The target is a DUF7344 domain-containing protein from Saliphagus sp. LR7, or possibly one domain of it. Its binding site is mainly helical and brings together stretches from both ends of the sequence, with hydrophobic side chains among charged ones.

Target sequence: MTLDHRTGSTELVLELVTDQYRRKALQHLIDADEQAVHLEELVEGVAETGVHPLTKQDSSPPVVESSPRDRLRLLLHHSHLPKLDEADVIEYDIRSETIRYHSTPHLEKLVAFINSELE

Starting design, an 83-residue minibinder: MSELKERAREFLKDFLEDFSEEEIEEFLKEMIEYLAEKFGGNPITVYYKGKEYYAPYNPDEEVLKSLIRAAFEKLEELEAENQ

Structure prediction before any mutation:
Amino acid sequence: MTLDHRTGSTELVLELVTDQYRRKALQHLIDADEQAVHLEELVEGVAETGVHPLTKQDSSPPVVESSPRDRLRLLLHHSHLPKLDEADVIEYDIRSETIRYHSTPHLEKLVAFINSELE
Amino acid sequence: MSELKERAREFLKDFLEDFSEEEIEEFLKEMIEYLAEKFGGNPITVYYKGKEYYAPYNPDEEVLKSLIRAAFEKLEELEAENQ
């Protein structure tokens, strides 16, 4: 058991699984079988599974300041990975941008169920 | 869509099999409250220990709402076992 079953621990687990990109990142890390993963590899994996064409309803080119991949990288680096690290689900070395997942069987079951049912 | 509710129930059964009864009750209550707050919508009525709860329903989050429904069904089962 990797998480205590106190109220805060349960709320944290649920918070981790309610974000689409965080769930996809977790699935990628789970599939890596505890091997270290570099941030760029994770970004590529998540983008592949969650990329929808940004088909606009009008002709304006609204969001070319940064690519969707660059935005995803920033979200993973500054928000999702730190949150997973805080929860002890991963170890994220900010300097090397390397992620190592810690096996969390209950979280894995929850992530797998949600992801498979939302496809 | 009714099959999603059954799959959620089977999932919760497997997910909770190594929890104590007290841990199950706490986890399910917290899960229901948290997910209902995050994915609000048209409420559905669920019952636990004779109390009525309104859980928001949002069609765009069918999987998470099915987990809420299944969680209340599991709590009702636990209450019946304690009679």

At the start, the binder's first and third helices meet the target between His106 and Leu118, while its second helix lies along the target from Thr10 to Thr18. All structures and binding effects here are computed, and none was measured. Each design mutates the best binder so far, called the template, and is compared with it.

Q: What happens with Met31 to Phe and Tyr34 to Phe?

A: Computed binding goes down, and the starting design remains the template. Both second-helix residues touched the target's Leu14, with Tyr34 also reaching its Glu11 and Glu15. The mutant cannot be placed reliably on the target, so its contacts offer no explanation.

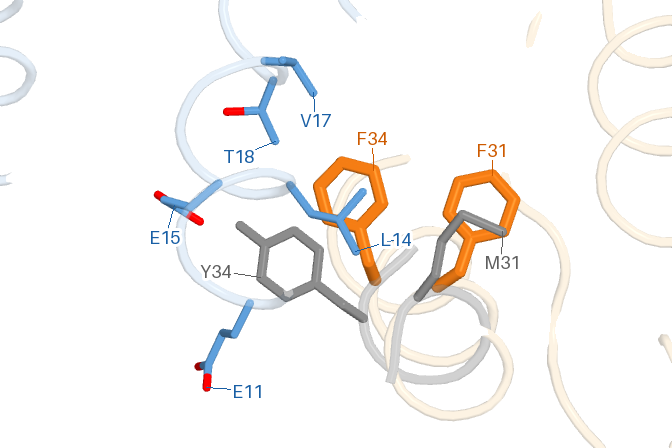
Met31 to Phe and Tyr34 to Phe (old side chains gray, new orange) are shown with target Glu11, Leu14, Glu15 and Thr18 (blue). Each close-up shows one of several predicted models, with close polar atoms joined by dashes; the discussion ignores those that don't recur across predictions.

Q: What about Glu30 to Asp with Tyr54 to Ser?

A: This design is predicted to bind worse and is dropped. Glu30, in the second helix, hydrogen-bonded to the target's Thr10, while Tyr54, on the second strand, had no lasting target contact. The new binding position is uncertain, and neither mutation can be singled out.

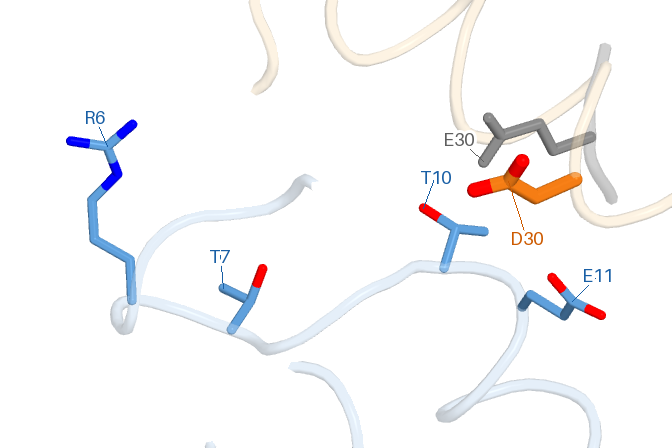
Glu30 to Asp is shown near target Arg6, Thr7, Thr10 and Glu11.

Q: How does Tyr34 to Phe fare alongside Asp60 to Leu?

A: Computed binding goes up sharply, and this becomes the template. Without its hydroxyl, the ring at 34 keeps the target's Leu14 and Glu15 and trades Glu11 for Thr18. In the third helix, Asp60 made no consistent contact, whereas Leu60 rests against the target's Thr18 and Ile114. Replacing a charge with a hydrophobic side chain plausibly suits this patch, though the two effects are not separated. Elsewhere, the binder's Phe19, Glu23 and Glu26 pick up the target's Met1, and a few other contacts lapse.

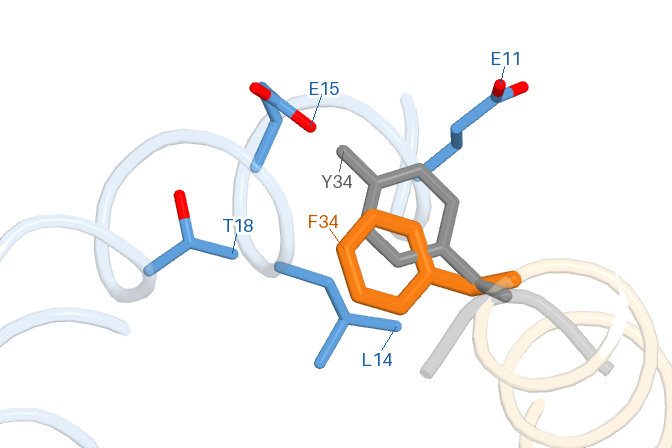
Tyr34 to Phe is shown with target Glu11, Leu14, Glu15 and Thr18.

Q: What follows from Glu23 to Asp, Glu37 to Arg and Arg69 to Ser?

A: The design is predicted to bind better, and all three carry forward. In the second helix, Glu37 sat close to the target's similarly charged Glu11, and Arg37 forms a salt bridge with it. Turning repulsion into attraction is the likeliest explanation, since Asp23 loosens the contact with the target's Met1 and position 69 stays off the interface.

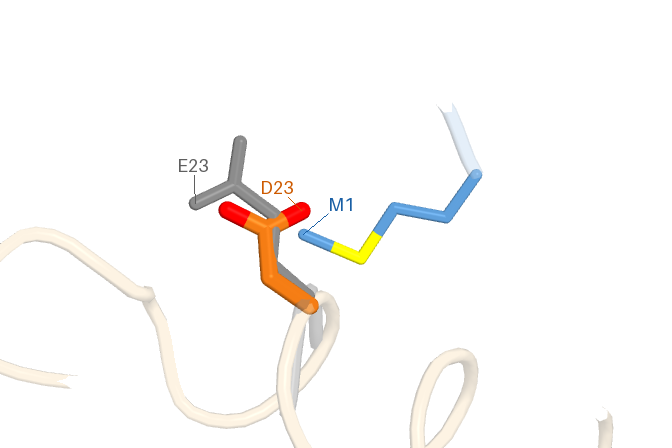
Glu23 to Asp is shown beside target Met1.

Q: What do Ala8 to Met, Asp14 to Tyr and Met31 to Trp do?

A: Computed binding falls steeply, so the template stands. In the first helix, Met8 makes fuller contact with the target's Phe113, but Tyr14 gives up a salt bridge to the target's Lys109 while still touching it. Trp31 meets the target's Leu14, as methionine did. The lost charge pair or the bulk of tryptophan could be responsible.

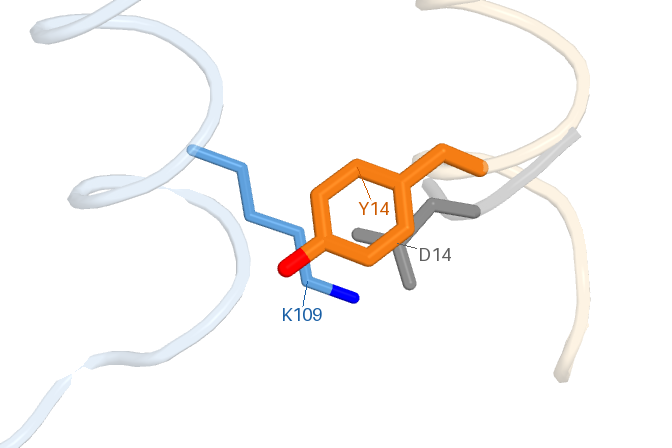
Asp14 to Tyr is shown beside target Lys109.

Q: And Glu30 to Asp paired with Ala71 to Gly?

A: Computed binding goes up, and both join the template. The shorter Asp30 still touches the target's Thr10 but loses hydrogen bonds to it and to the Met1 backbone. Position 71, in the third helix, has no regular target contact either way. The binder's Asp18 regains a hydrogen bond to the target's His106, but the contacts do not clearly explain the gain.

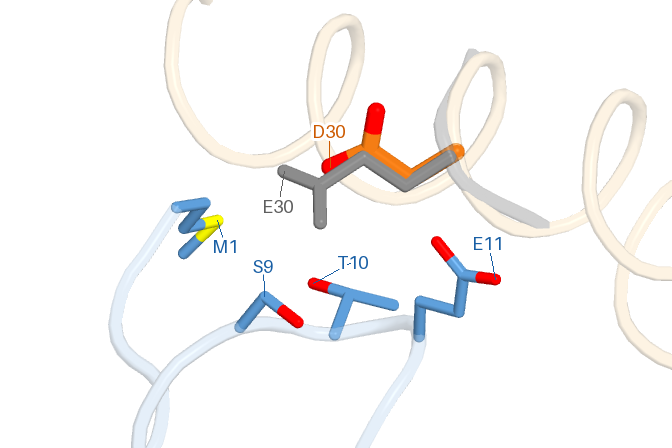
Glu30 to Asp is shown with target Met1, Ser9, Thr10 and Glu11.

Q: What comes of Lys51 to Glu, Glu52 to Arg and Tyr54 to Ser?

A: Predicted binding is about the same, and the mutations are not kept. All three lie on the second strand and make no sustained target contact before or after, which may explain the tolerance.

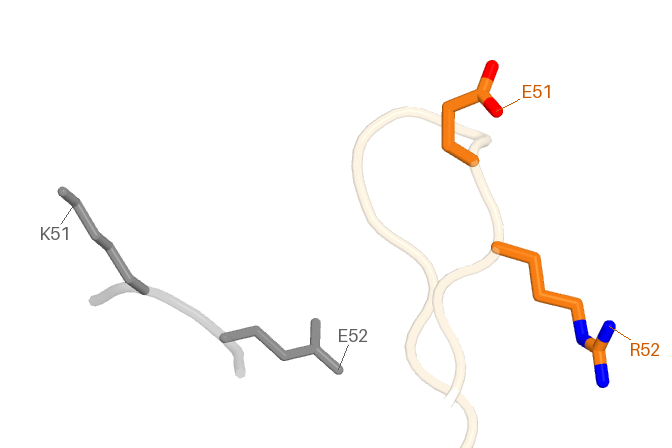
Lys51 to Glu and Glu52 to Arg are shown with the old binder overlaid on the new pose and no target residue nearby.

Q: What is the effect of Asp23 to Glu, Leu64 to Phe and Glu81 to Ala?

A: Computed binding holds roughly level, leaving the template unchanged. In the third helix, Leu64 only grazed the target's Leu14, while Phe64 lies against its Leu14, Val17 and Ile114. Position 23 touches the target's Met1 either way, position 81 stays off the interface, and the binder's Asp18 loses its hydrogen bond. Added hydrophobic contact need not bring a net gain.

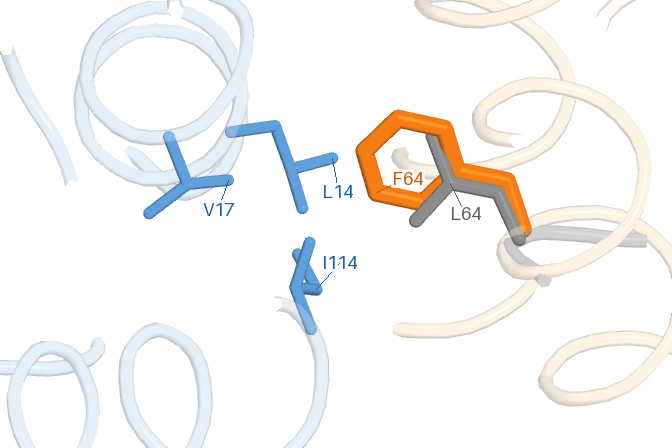
Leu64 to Phe is shown with target Leu14, Val17 and Ile114.

Q: How about Ile24 to Thr with Lys51 to Glu?

A: The pair is predicted to bind far worse and is discarded. Neither position holds a target contact before or after, though the binder's Phe15 stops packing against the target's Lys109 amid other shifts. Since Lys51 to Glu was tolerated in the second-strand design, suspicion falls on Ile24 to Thr. A smaller, polar residue might unsettle how the second helix packs within the binder.

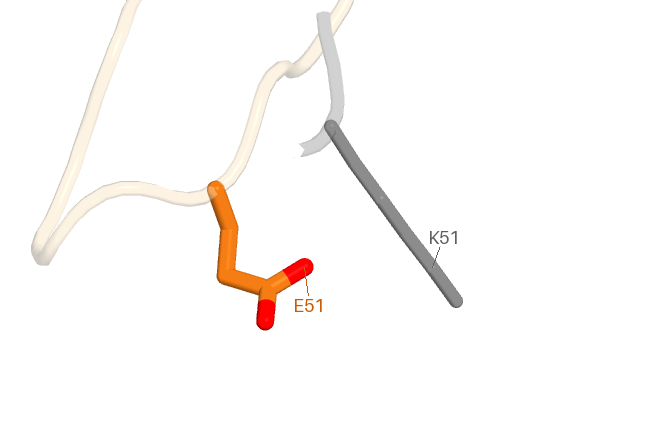
Lys51 to Glu is shown with the old binder overlaid on the new pose and no target residue in range.

Q: What happens with Arg7 to Tyr, Phe15 to Gln and Phe19 to His?

A: Computed binding drops a long way, and the template is retained. Arg7 formed a salt bridge with the target's Glu117, Phe15 lay against its His106 and Lys109, and Phe19, in the loop after the first helix, touched its Met1, Leu3 and His106. No dependable pose emerges, perhaps because a charge pair and two hydrophobic rings are removed at once.

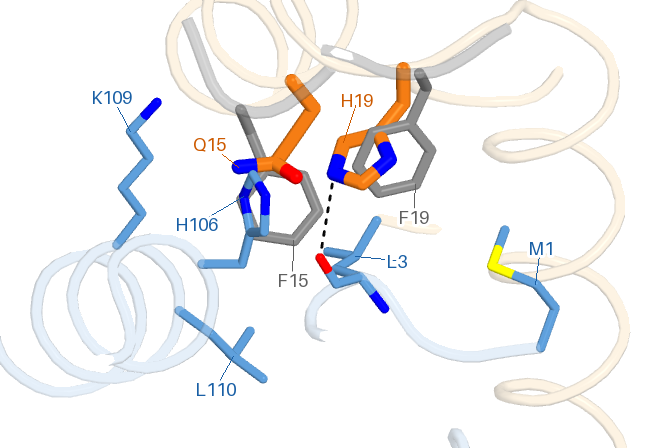
Phe15 to Gln and Phe19 to His are shown with target Met1, Leu3, His106, Lys109 and Leu110.

Q: What about Leu4 to Lys, Arg7 to Lys and Phe15 to Leu?

A: This first-helix design is predicted to bind much worse and is set aside. Lys4 loses leucine's contact with the target's Glu117. Lys7 keeps the positive charge but not the salt bridge, only brushing the target's Phe113 and Glu117, so arginine's reach and broad charged tip may matter. Leu15 still meets the target's His106 and Lys109.

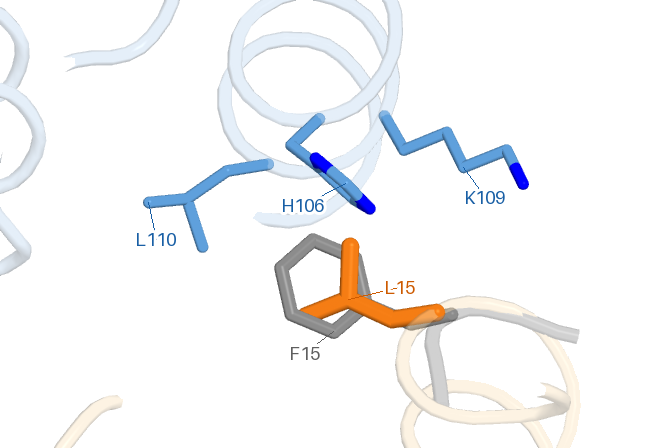
Phe15 to Leu is shown with target His106, Lys109 and Leu110.

Q: Where do Glu26 to Phe and Phe34 to Ser lead?

A: Computed binding goes down, and neither is kept. Glu26, in the second helix, hydrogen-bonded to the backbone of the target's Met1, which a phenylalanine side chain cannot do, and the contact disappears. The small Ser34 retains the target's Leu14 but no longer covers Glu15 or Thr18. Either loss could contribute.

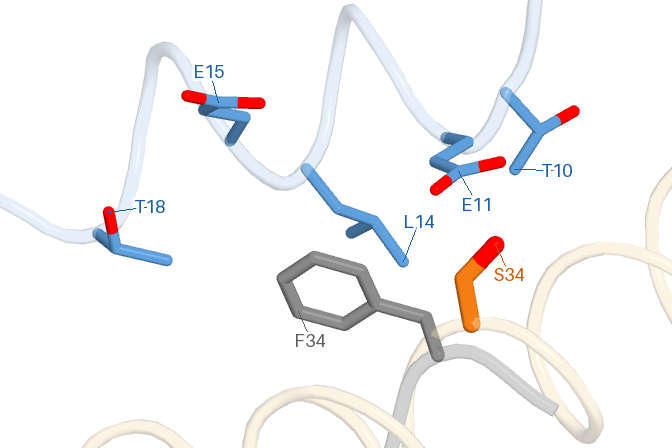
Phe34 to Ser is shown with target Glu11, Leu14, Glu15 and Thr18.

Q: How does Met31 to Phe fare with Lys49 to Arg?

A: The design is predicted to bind far worse, so the template stays. Phe31 touches the target's Leu14 just as methionine did, loop position 49 remains off the interface, and the binder's Asp18 loses its hydrogen bond. Every design with a ring at 31 has lowered computed binding, suggesting that a slim, flexible chain fits better, although each carried other mutations.

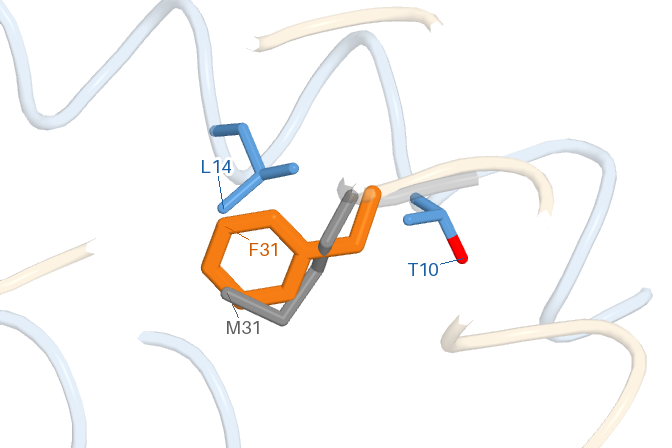
Met31 to Phe is shown with target Thr10 and Leu14.

Q: What do Gly40 to Pro and Thr45 to Val do?

A: Computed binding barely moves, and the pair is not adopted. Position 40, in a loop, and position 45, on the first strand, lack persistent target contacts in either form.

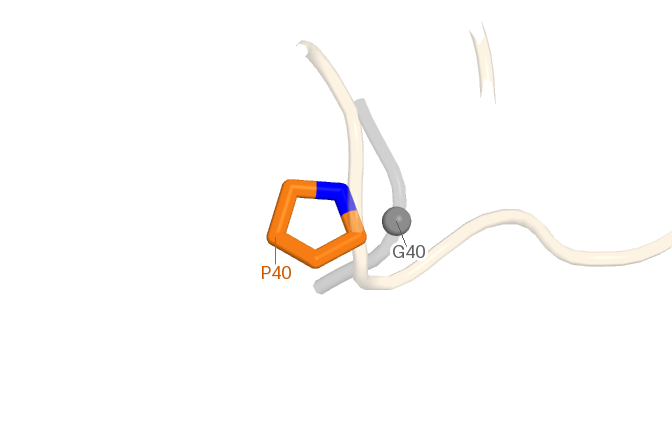
Gly40 to Pro is shown with no target residue close enough to draw.

Q: And Phe15 to Leu together with Asp23 to Glu?

A: Computed binding goes down sharply, and both are dropped. Leu15 keeps the target's His106 but loses Lys109, Glu23 only skims its Met1, and first-helix contacts around its Phe113 rearrange. Asp23 to Glu appeared earlier in a neutral design, which points toward Phe15 to Leu. Leucine fared poorly even when it kept both contacts, so the broad ring may help seat the helix.

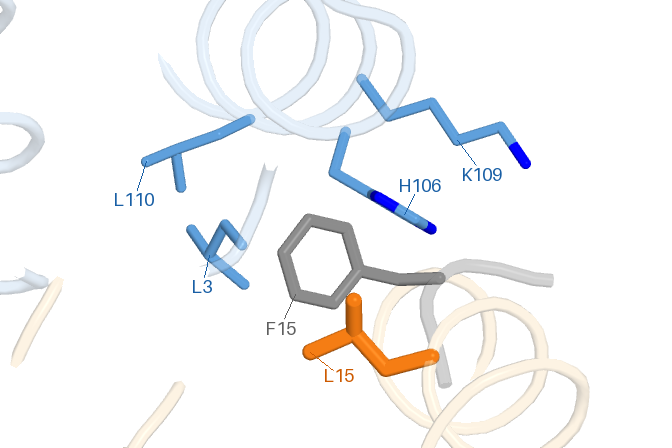
Phe15 to Leu is shown with target Leu3, His106, Lys109 and Leu110.

Q: What results from Arg7 to Val, Asp18 to Tyr and Asp30 to Ser?

A: This design is predicted to bind much worse and is not kept. The old side chains supplied the salt bridge to the target's Glu117, the hydrogen bond to its His106 and a contact with its Thr10. Valine cannot form that bridge, but the modelled complex is too uncertain to divide the blame.

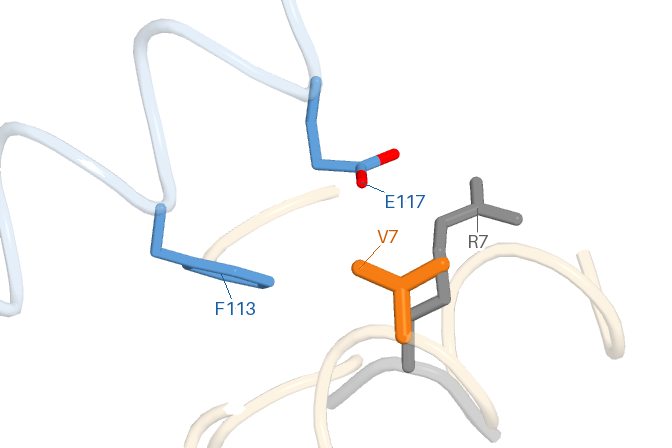
Arg7 to Val is shown with target Phe113 and Glu117.

The best design overall carries Glu23 to Asp, Glu30 to Asp, Tyr34 to Phe, Glu37 to Arg, Asp60 to Leu, Arg69 to Ser and Ala71 to Gly. It is predicted to bind far better than the start, with a confidently modelled interface.

Final sequence: MSELKERAREFLKDFLEDFSEEDIEEFLKDMIEFLARKFGGNPITVYYKGKEYYAPYNPLEEVLKSLISAGFEKLEELEAENQ

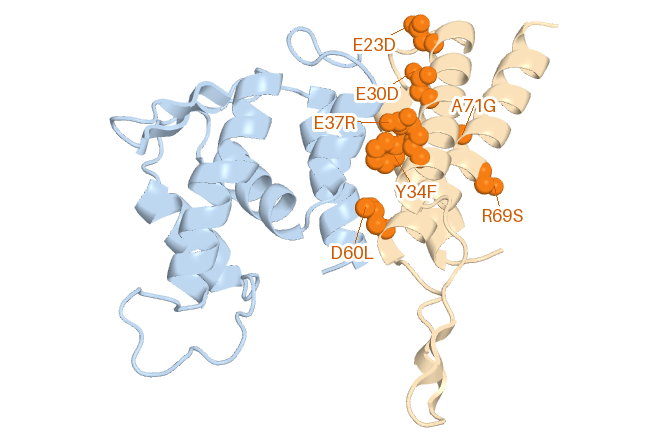
The whole final complex is shown with the target pale blue, the binder pale orange and side chains that differ from the start as orange spheres.

Against this target, the predictions favor hydrophobic packing supported by matched charges. The binder's Met31 and Phe34 cover the target's Leu14, while Leu60 reaches the target's Thr18, Ile114 and Leu118. The binder's Phe11, Val63 and Leu67 gather around the target's Phe113, and its Phe15 and Phe19 meet the target's His106. Salt bridges join the binder's Arg7, Asp14, Arg37 and Lys38 to the target's Glu117, Lys109, Glu11 and Glu15, respectively, and acidic binder residues at 18 and 26 add hydrogen bonds.

Because mutations came in groups, preferences at single positions remain inferences. The predictions favor keeping the binder's Arg7, Phe15 and Phe34, as well as Ile24 despite its lack of steady target contact. They argue against an aromatic ring at 31, a negative charge at 37 facing the target's Glu11, and an aspartate at 60 beside the hydrophobic patch.